# Fitting a minibinder to a Moraxella DUF3427 domain-containing protein

The binder covers a surface of the target, a DUF3427 domain-containing protein from Moraxella, that is made largely of loops and is rich in arginine, lysine and glycine. The starting design has 94 residues in four helices.

Target sequence: MTANFQLNKKYKRSDVLDLIGVPKNGHRGGVYTTGYFKFENAYYLFVNIGIEGRTGHDYDNKFLSDDEIYWFAKSNAKMGQSQIQELLNPKTSINLFYREDNRDDFTYFGKVKAISYQDMKPVQITWRIVGDI

Starting binder sequence: NEEFERYMAENERFAERTTELAESLDLSPDQRRAARNYKRAYRAVLRAEREAHEAGETDIPHELEDELSEATDDFEDALLDHGVDFEEFERRAR

Modelled complex:
Amino acid sequence: MTANFQLNKKYKRSDVLDLIGVPKNGHRGGVYTTGYFKFENAYYLFVNIGIEGRTGHDYDNKFLSDDEIYWFAKSNAKMGQSQIQELLNPKTSINLFYREDNRDDFTYFGKVKAISYQDMKPVQITWRIVGDI
Amino acid sequence: NEEFERYMAENERFAERTTELAESLDLSPDQRRAARNYKRAYRAVLRAEREAHEAGETDIPHELEDELSEATDDFEDALLDHGVDFEEFERRAR
Repeated sequence: MTANFQLNKKYKRSDVLDLIGVPKNGHRGGVYTTGYFKFENAYYLFVNIGIEGRTGHDYDNKFLSDDEIYWFAKSNAKMGQSQIQELLNPKTSINLFYREDNRDDFTYFGKVKAISYQDMKPVQITWRIVGDI
Repeated sequence: NEEFERYMAENERFAERTTELAESLDLSPDQRRAARNYKRAYRAVLRAEREAHEAGETDIPHELEDELSEATDDFEDALLDHGVDFEEFERRAR
């Protein structure tokens, strides 16, 4: 099931999962509740920007501009992992949601493309909004 | 209510199966801690969901959702460190 998200609209994670068709039993404790994942034909990123104390790197995620987010992958993610390679050279859309406060819903940033990366541990990627959606 | 109880039963079973699978993996002490934290956070969310249902509400405290999300990420990292793919692990526990 393909969903269209509205730019700058806020969504709860559960609302996003409902809209894309994740069954309710997938809404808790599995891959679809992690920071980034693929479901059917798209990737979904849920990014905490400047939020202290979660994964050790959420605080370091930051806006570089209105259209660009600097982002840290999971602590053990490496360039050789298939998921990282797919994010850097995707065959599907990548949808990014962000929040700047743990008490807030996620704001839909847009569909994004990696414009640069750092081959470090964890891998770091600069995401830019794709212009034509 | 019958649909809610089915949902709860499925999630309770998933929680038990993830515990059983994790115990079978000969995890390190740090990895086992991640698995325990995951189970604790997961059960806290399930309790909150039942309480919300009994109160006629649909939402649970977001702190519990965030704690489970963090524990899930940590557990995924621990499994990856042990050479186990989380998506495959979840599929087996399902």

Every structure and every shift in binding below comes from computation rather than experiment. Each candidate is made from the best binder so far, the incumbent, and its edits carry forward only if it ranks higher.

## Glu90Thr

Q: Binder Glu90, in helix 4, rests against target Gly30 and hydrogen-bonds to the backbone of target Val31. How does threonine compare?

A: It ranks lower. Thr90 touches only Gly30, and binder Tyr38 loses its hold on target Gly29. Falling short of Val31 may contribute, though the contacts do not settle the cause.

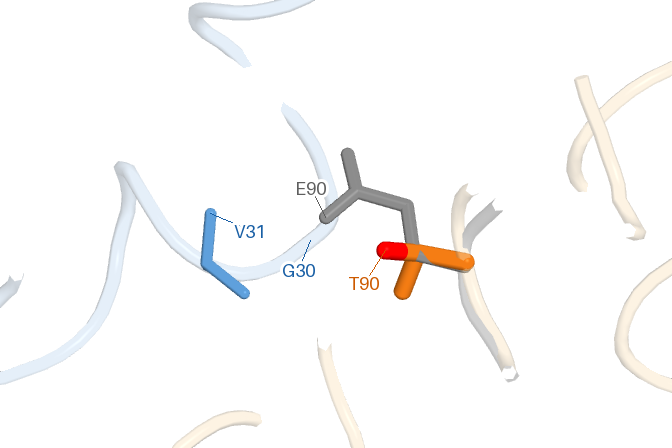
Glu90Thr beside target Gly30 and Val31, with the old side chain gray, the new one orange and target residues blue. Throughout, dashed lines are the polar contacts of just the one model drawn; the discussion ignores those that don't recur across predictions.

## Glu90Trp

Q: What if tryptophan replaces the same glutamate beside target Gly30 and Val31?

A: The ranking is essentially unchanged, so the incumbent stays. Trp90 lies against both residues without the hydrogen bond, and binder Phe14 reaches target Gly29 and Gly30. Added packing may offset lost polar contacts.

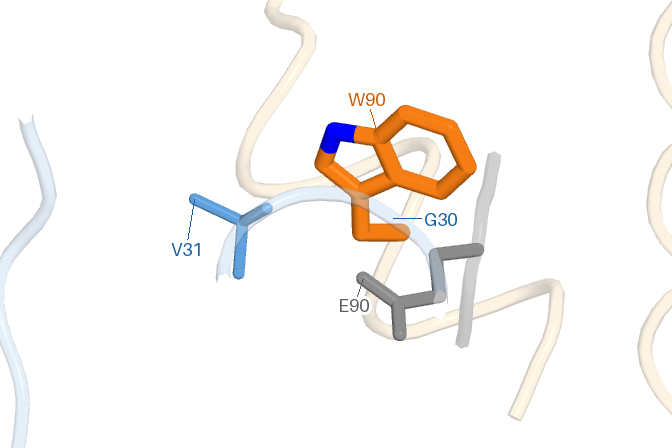
Glu90Trp beside target Gly30 and Val31.

## Asp59Phe

Q: Asp59, in a binder loop, forms a salt bridge with target Lys12. What does phenylalanine do here?

A: It is strongly disfavored by the calculation, which finds no reliable bound arrangement. Losing the charge pair or disturbing the loop could be responsible.

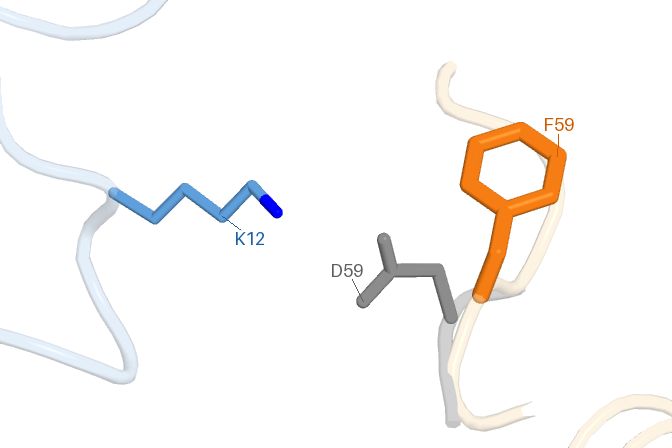
Asp59Phe near target Lys12, overlaid on the incumbent's pose.

## Tyr7Phe/Asp73Gly

Q: Binder Tyr7, in helix 1, touches target Lys24. Binder Asp73, in helix 3, meets target Thr34 and hydrogen-bonds to the Gly35 backbone. How do phenylalanine and glycine fare?

A: The pair is predicted to diminish binding. Phe7 shifts to target Asn25, while Gly73 makes no lasting contact. Glycine may also loosen the helix, but the two edits' effects cannot be separated.

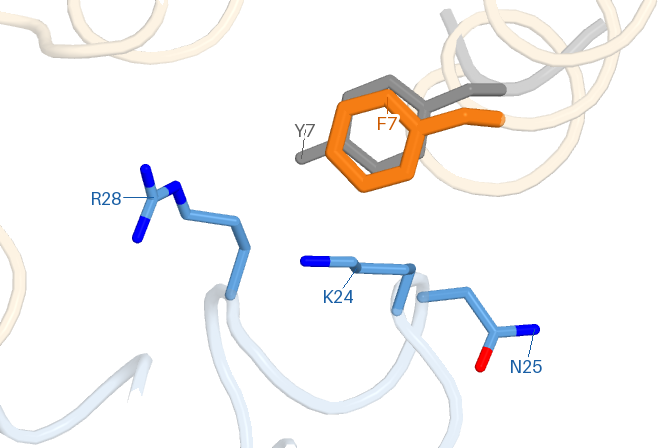
Tyr7Phe with target Lys24, Asn25 and Arg28.

## Tyr42Arg/Glu49Asp

Q: In binder helix 2, Tyr42 lies against target Arg28 and Gly29, and Glu49 forms a salt bridge with Arg28. What follows from arginine and aspartate?

A: This candidate ranks higher and becomes the incumbent. Arg42 hydrogen-bonds to the Arg28 backbone, and Asp49 keeps the bridge. Binder Thr72 and Asp77 gain hydrogen bonds to target Thr33 and Asn76, respectively, suggesting that the pair improves the overall seating.

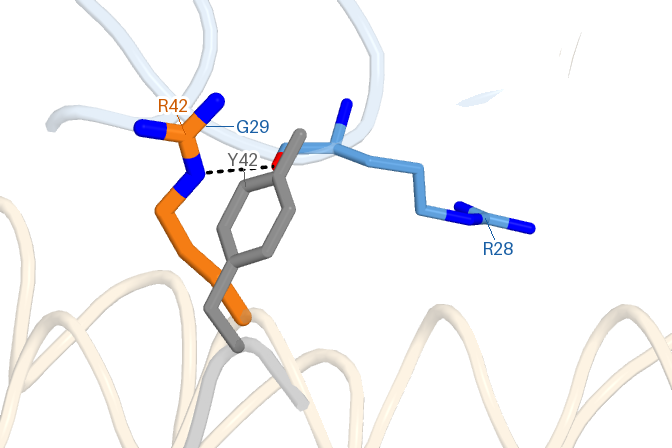
Tyr42Arg beside target Arg28 and Gly29.

## Arg42Ile

Q: Binder Arg42 now bonds to the backbone of target Arg28. What happens with isoleucine?

A: The edit is predicted to boost binding and is kept. Ile42 only grazes target Arg28 and Gly29, but binder Phe14 reaches Gly29, and binder Arg94 bonds to the target backbone at Asn25 and Gly29. A compact, uncharged side chain may let this loop settle against the binder.

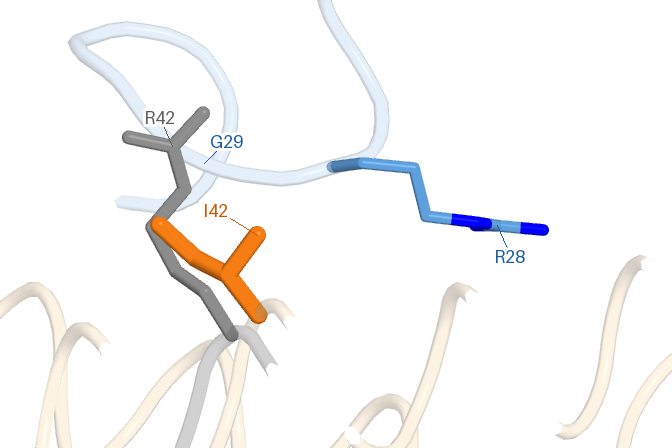
Arg42Ile beside target Arg28 and Gly29.

## Phe86Leu

Q: Binder Phe86, in helix 4, covers target Gly30, Val31 and Thr34. How does leucine perform?

A: It ranks far lower. Leu86 has no persistent target contact, and binder Asp73 loses its bond to target Gly35. Leucine probably lacks the ring's reach and broad face.

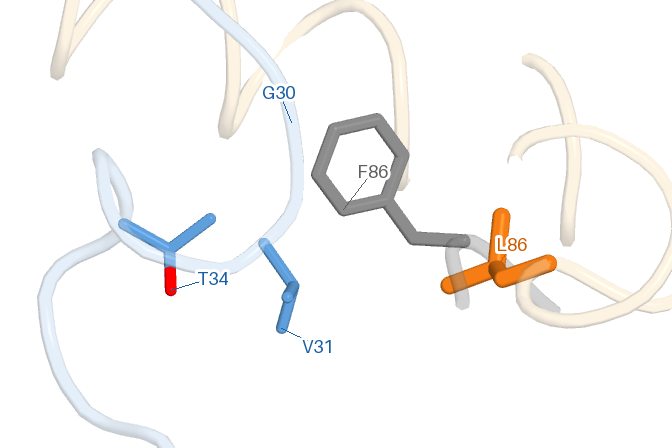
Phe86Leu with target Gly30, Val31 and Thr34.

## Glu67Arg/Glu90Thr

Q: Binder Glu67, in helix 3, brushes target Arg54, while binder Glu90 engages target Gly30 and Val31. What do arginine and threonine bring?

A: Predicted binding diminishes sharply. Arg67 finds no steady partner, Thr90 keeps only Gly30, and binder Arg94 loses its bond to target Gly29. Glu90Thr was already disfavored alone, and a positive charge near Arg54 may add to the cost.

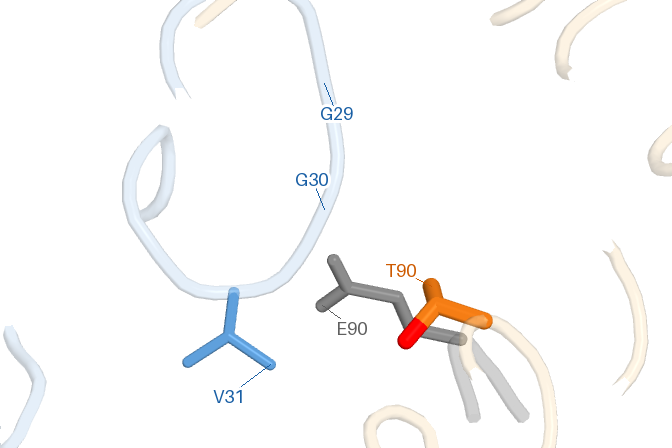
Glu90Thr with target Gly29, Gly30 and Val31.

## Asn11Glu/Asp73Gly

Q: Binder Asn11, in helix 1, hydrogen-bonds to target Asn25, and binder Asp73 holds target Thr34 and Gly35. Where does a candidate with glutamate and glycine rank?

A: Far lower than the incumbent. Glu11 touches Asn25 without the bond, and Gly73 lets go of the target. Both candidates carrying Asp73Gly have lost ground, which casts suspicion on it without isolating it.

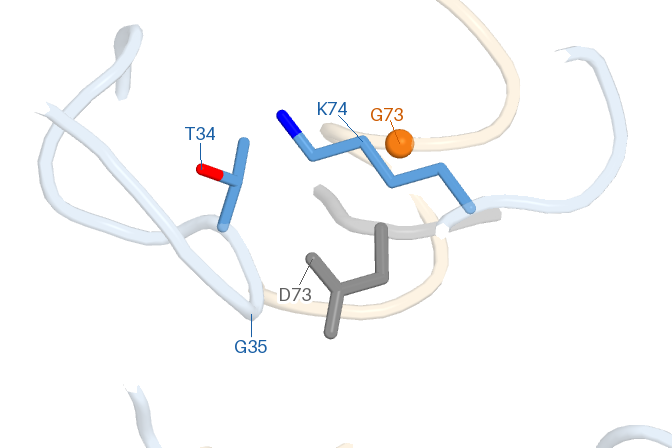
Asp73Gly with target Thr34, Gly35 and Lys74.

## Ile42Glu/Leu68Asp

Q: Binder Ile42 skims target Arg28 and Gly29, and binder Leu68, in helix 3, presses against both. What comes of placing two acids near this arginine?

A: The calculation heavily disfavors them. Glu42 only brushes target His27, Gly29 and Gly30, and Asp68 grazes target Thr33. Neither pairs with Arg28, so the candidate seems to give up nonpolar packing with little in return.

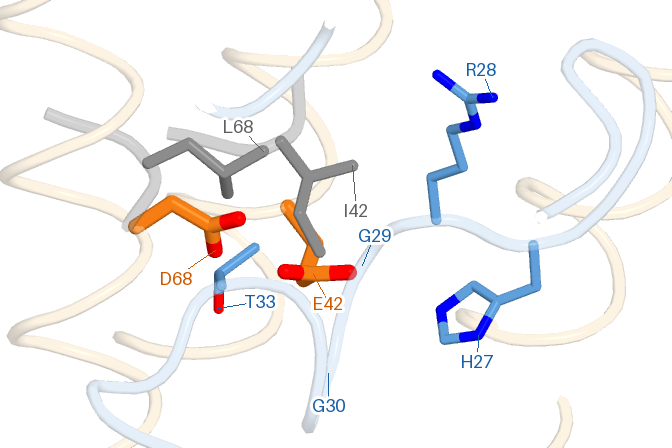
Ile42Glu/Leu68Asp with target His27, Arg28, Gly29, Gly30 and Thr33.

## Asn11Gln/Asp49Glu/Thr72Ser/Glu76Ala

Q: Binder Asn11 bonds to target Asn25, and binder Asp49 pairs with target Arg28. In binder helix 3, Thr72 contacts target Thr33 and Thr34, and Glu76 forms a salt bridge with target Lys74. What is the net effect of these four edits?

A: They are favored by the calculation, and all carry forward. Gln11 rests on Asn25, the restored Glu49 adds packing to its salt bridge, Ser72 retains a hydrogen bond to Thr33, and Ala76 still touches Lys74. Closer packing at Arg28 and the helix-forming tendencies of glutamine, glutamate and alanine may help, but no single edit can be credited.

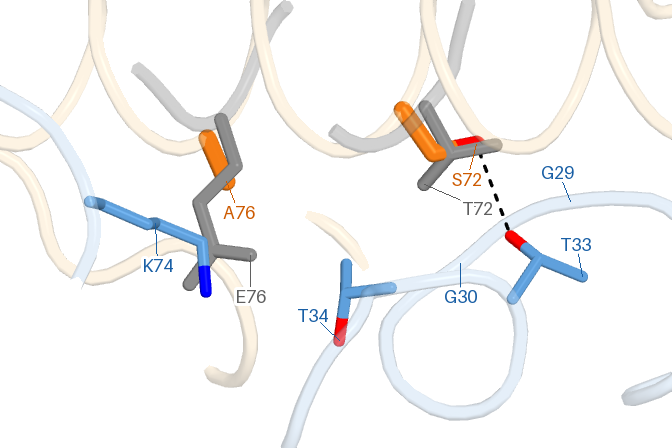
Thr72Ser/Glu76Ala with target Gly29, Gly30, Thr33, Thr34 and Lys74.

## Phe86Met

Q: Binder Phe86 still spans target Gly30, Val31 and Thr34. How does methionine compare?

A: It is predicted to diminish binding. Met86 reaches the same residues, although binder Asp73 loses a salt bridge with target Lys74. A flexible chain probably fills this space less well than a rigid ring.

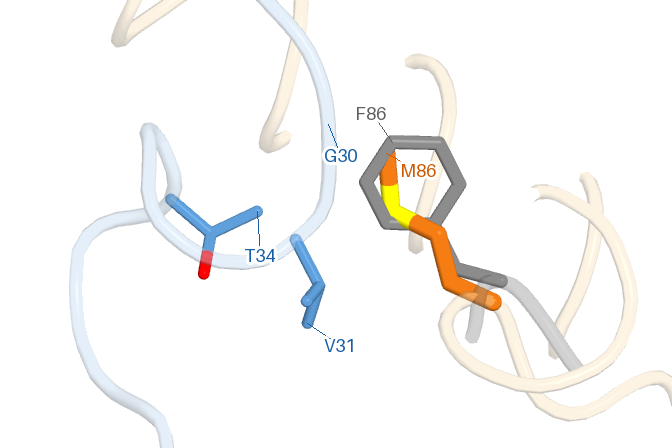
Phe86Met with target Gly30, Val31 and Thr34.

## Glu65Lys/Asp73His/Leu80Ala/Phe86Ile

Q: In binder helix 3, Glu65 and Asp73 pair with target Arg28 and Lys74, respectively, and Leu80 touches target Asn76 and Gln81. Binder Phe86 covers the patch around target Val31. What happens when all four change?

A: The candidate ranks much lower and cannot be placed on the target with confidence. Lys65 may repel Arg28, and the other edits plausibly sacrifice charge pairing and packing.

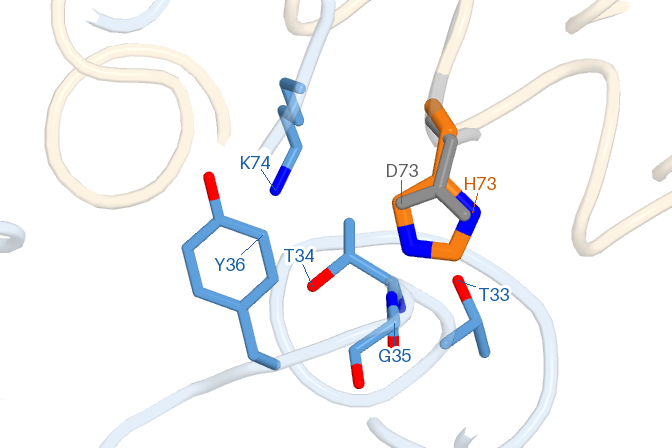
Asp73His near target Thr34, Gly35 and Lys74, overlaid on the incumbent's pose.

## Glu49Asp/Asp73Lys/Asp77Gln/Glu90Thr

Q: Binder Glu49, Asp73 and Glu90 engage target Arg28, Lys74 and Val31, respectively. Binder Asp77, in helix 3, hydrogen-bonds to target Ser75 and Asn76. How does this combination fare?

A: A large drop in binding is predicted, and no dependable pose emerges. Likely contributors are a positive charge beside Lys74 and disruption of Asp77's hydrogen bonds.

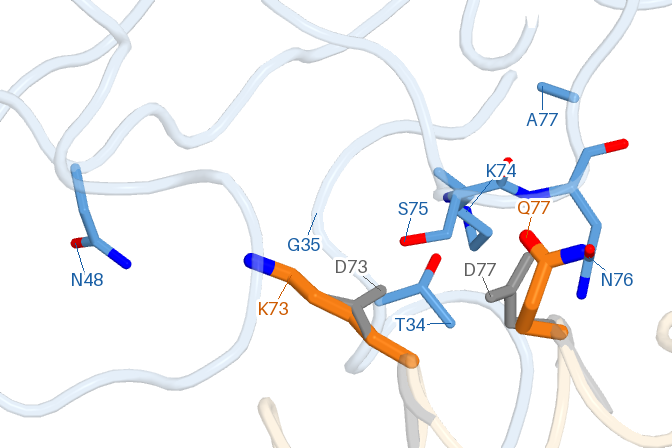
Asp73Lys/Asp77Gln near target Thr34, Gly35, Lys74, Ser75 and Asn76, overlaid on the incumbent's pose.

## Glu90Gln

Q: Binder Glu90 touches target Gly30 and bonds to the Val31 backbone. What does its neutral counterpart, glutamine, do?

A: It is strongly disfavored by the calculation. Gln90 keeps both contacts, though binder Arg94 loses its bond to target Gly29 and binder Asp77 leaves target Lys74. Glutamate's charge might help orient Arg94, but neutral tryptophan was tolerated in the starting design, so the size of the loss remains unexplained.

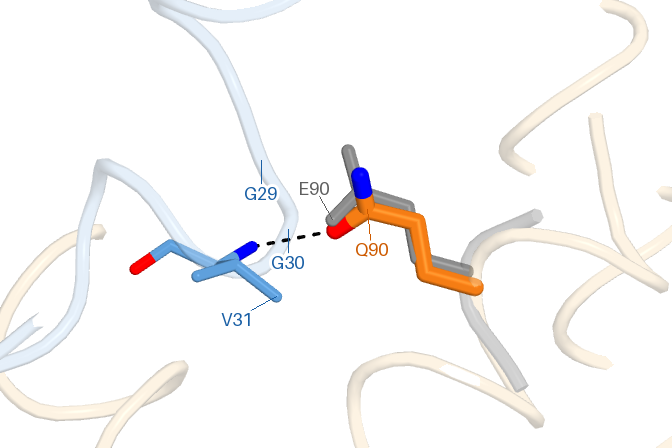
Glu90Gln with target Gly29, Gly30 and Val31.

## Gln11Ile/Glu65Asp/Glu87Trp/Glu90Phe

Q: Binder Gln11 touches target Asn25, binder Glu65 pairs with target Arg28, and binder Glu87 and Glu90 meet target Val31 from helix 4. What results from a shorter acid and three hydrophobic side chains?

A: The candidate ranks lower. Trp87 spreads onto target Tyr36, Phe37, Lys38, Tyr43 and Gln83, and Phe90 covers target Gly30 and Val31. Ile11 reaches Arg28 and Asp65 keeps its bridge, but binder Glu49 and Ile60 stop packing against that arginine. Those losses may outweigh the broader footprint.

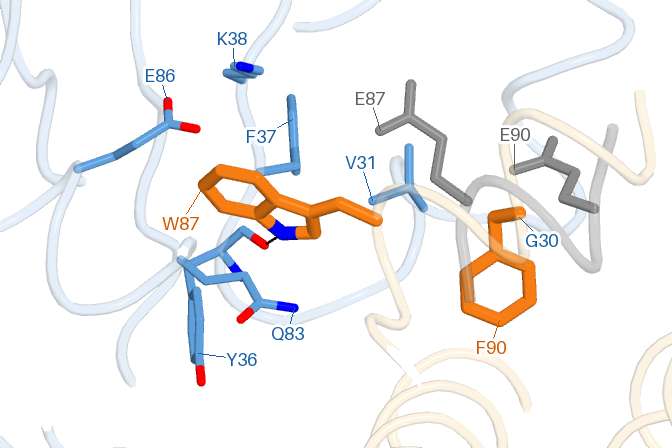
Glu87Trp/Glu90Phe with target Gly30, Val31, Tyr36, Phe37, Lys38 and Gln83.

## Tyr7Val/Asp66Gly/Ser72Glu/Asp77Asn

Q: Binder Tyr7 touches target Lys24, and binder Asp66 pairs with target Arg99. Binder Ser72 bonds to target Thr33, and binder Asp77 to target Ser75 and Asn76. How do their replacements rank?

A: Far lower, with no trustworthy model of the complex. Gly66 cannot form the salt bridge and Glu72 may crowd Thr33, but any of the four edits could contribute.

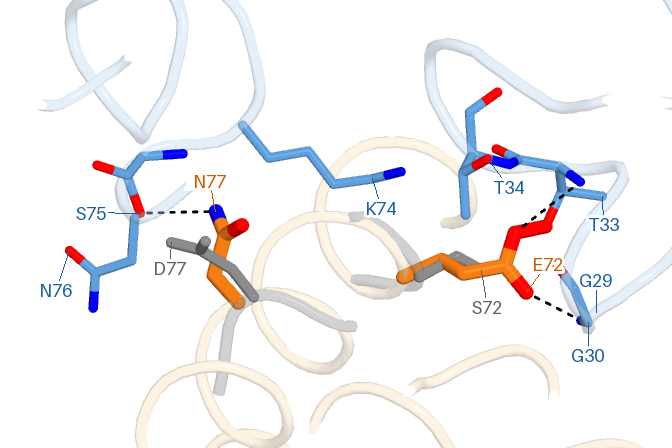
Ser72Glu/Asp77Asn near target Thr33, Thr34, Lys74, Ser75 and Asn76, overlaid on the incumbent's pose.

## Asn11Gln/Tyr42Ile/Thr72Ser/Glu76Ala

The best design carries these four net edits. It ranks far higher than the start, and its interface is predicted with confidence.

Final binder sequence: NEEFERYMAEQERFAERTTELAESLDLSPDQRRAARNYKRAIRAVLRAEREAHEAGETDIPHELEDELSEASDDFADALLDHGVDFEEFERRAR

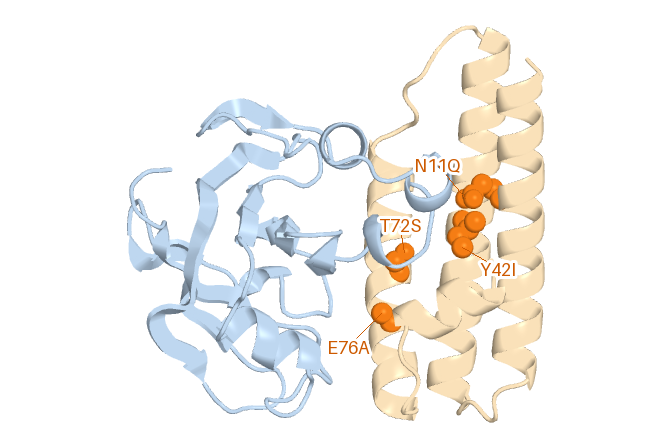
The whole final complex, with the target pale blue, the binder pale orange and side chains that differ from the start as orange spheres.

## What this target wants from a binder

The predictions favor acids facing the target's basic residues: binder Glu49 and Glu65 at target Arg28, Asp59 at target Lys12, Asp66 at target Arg99, and Asp73 at target Lys74. Of these, only Asp59 is tested alone. Binder Asp73, Asp77, Glu90 and Arg94 also hydrogen-bond to exposed target backbone.

Along the target's glycine-rich stretch, the favored binder has aromatic Phe86, compact Ile42 and nonpolar Leu68. Small side chains are acceptable at binder positions 72 and 76, at least in combination.

The calculations argue against replacing the binder's Phe86 with aliphatic residues, Asp59 with phenylalanine, or Glu90 with threonine or glutamine. Combined edits also warn against glycine or reversed charges on the contact face of helix 3, and against acids at binder positions 42 and 68. A larger contact area does not by itself ensure better predicted binding.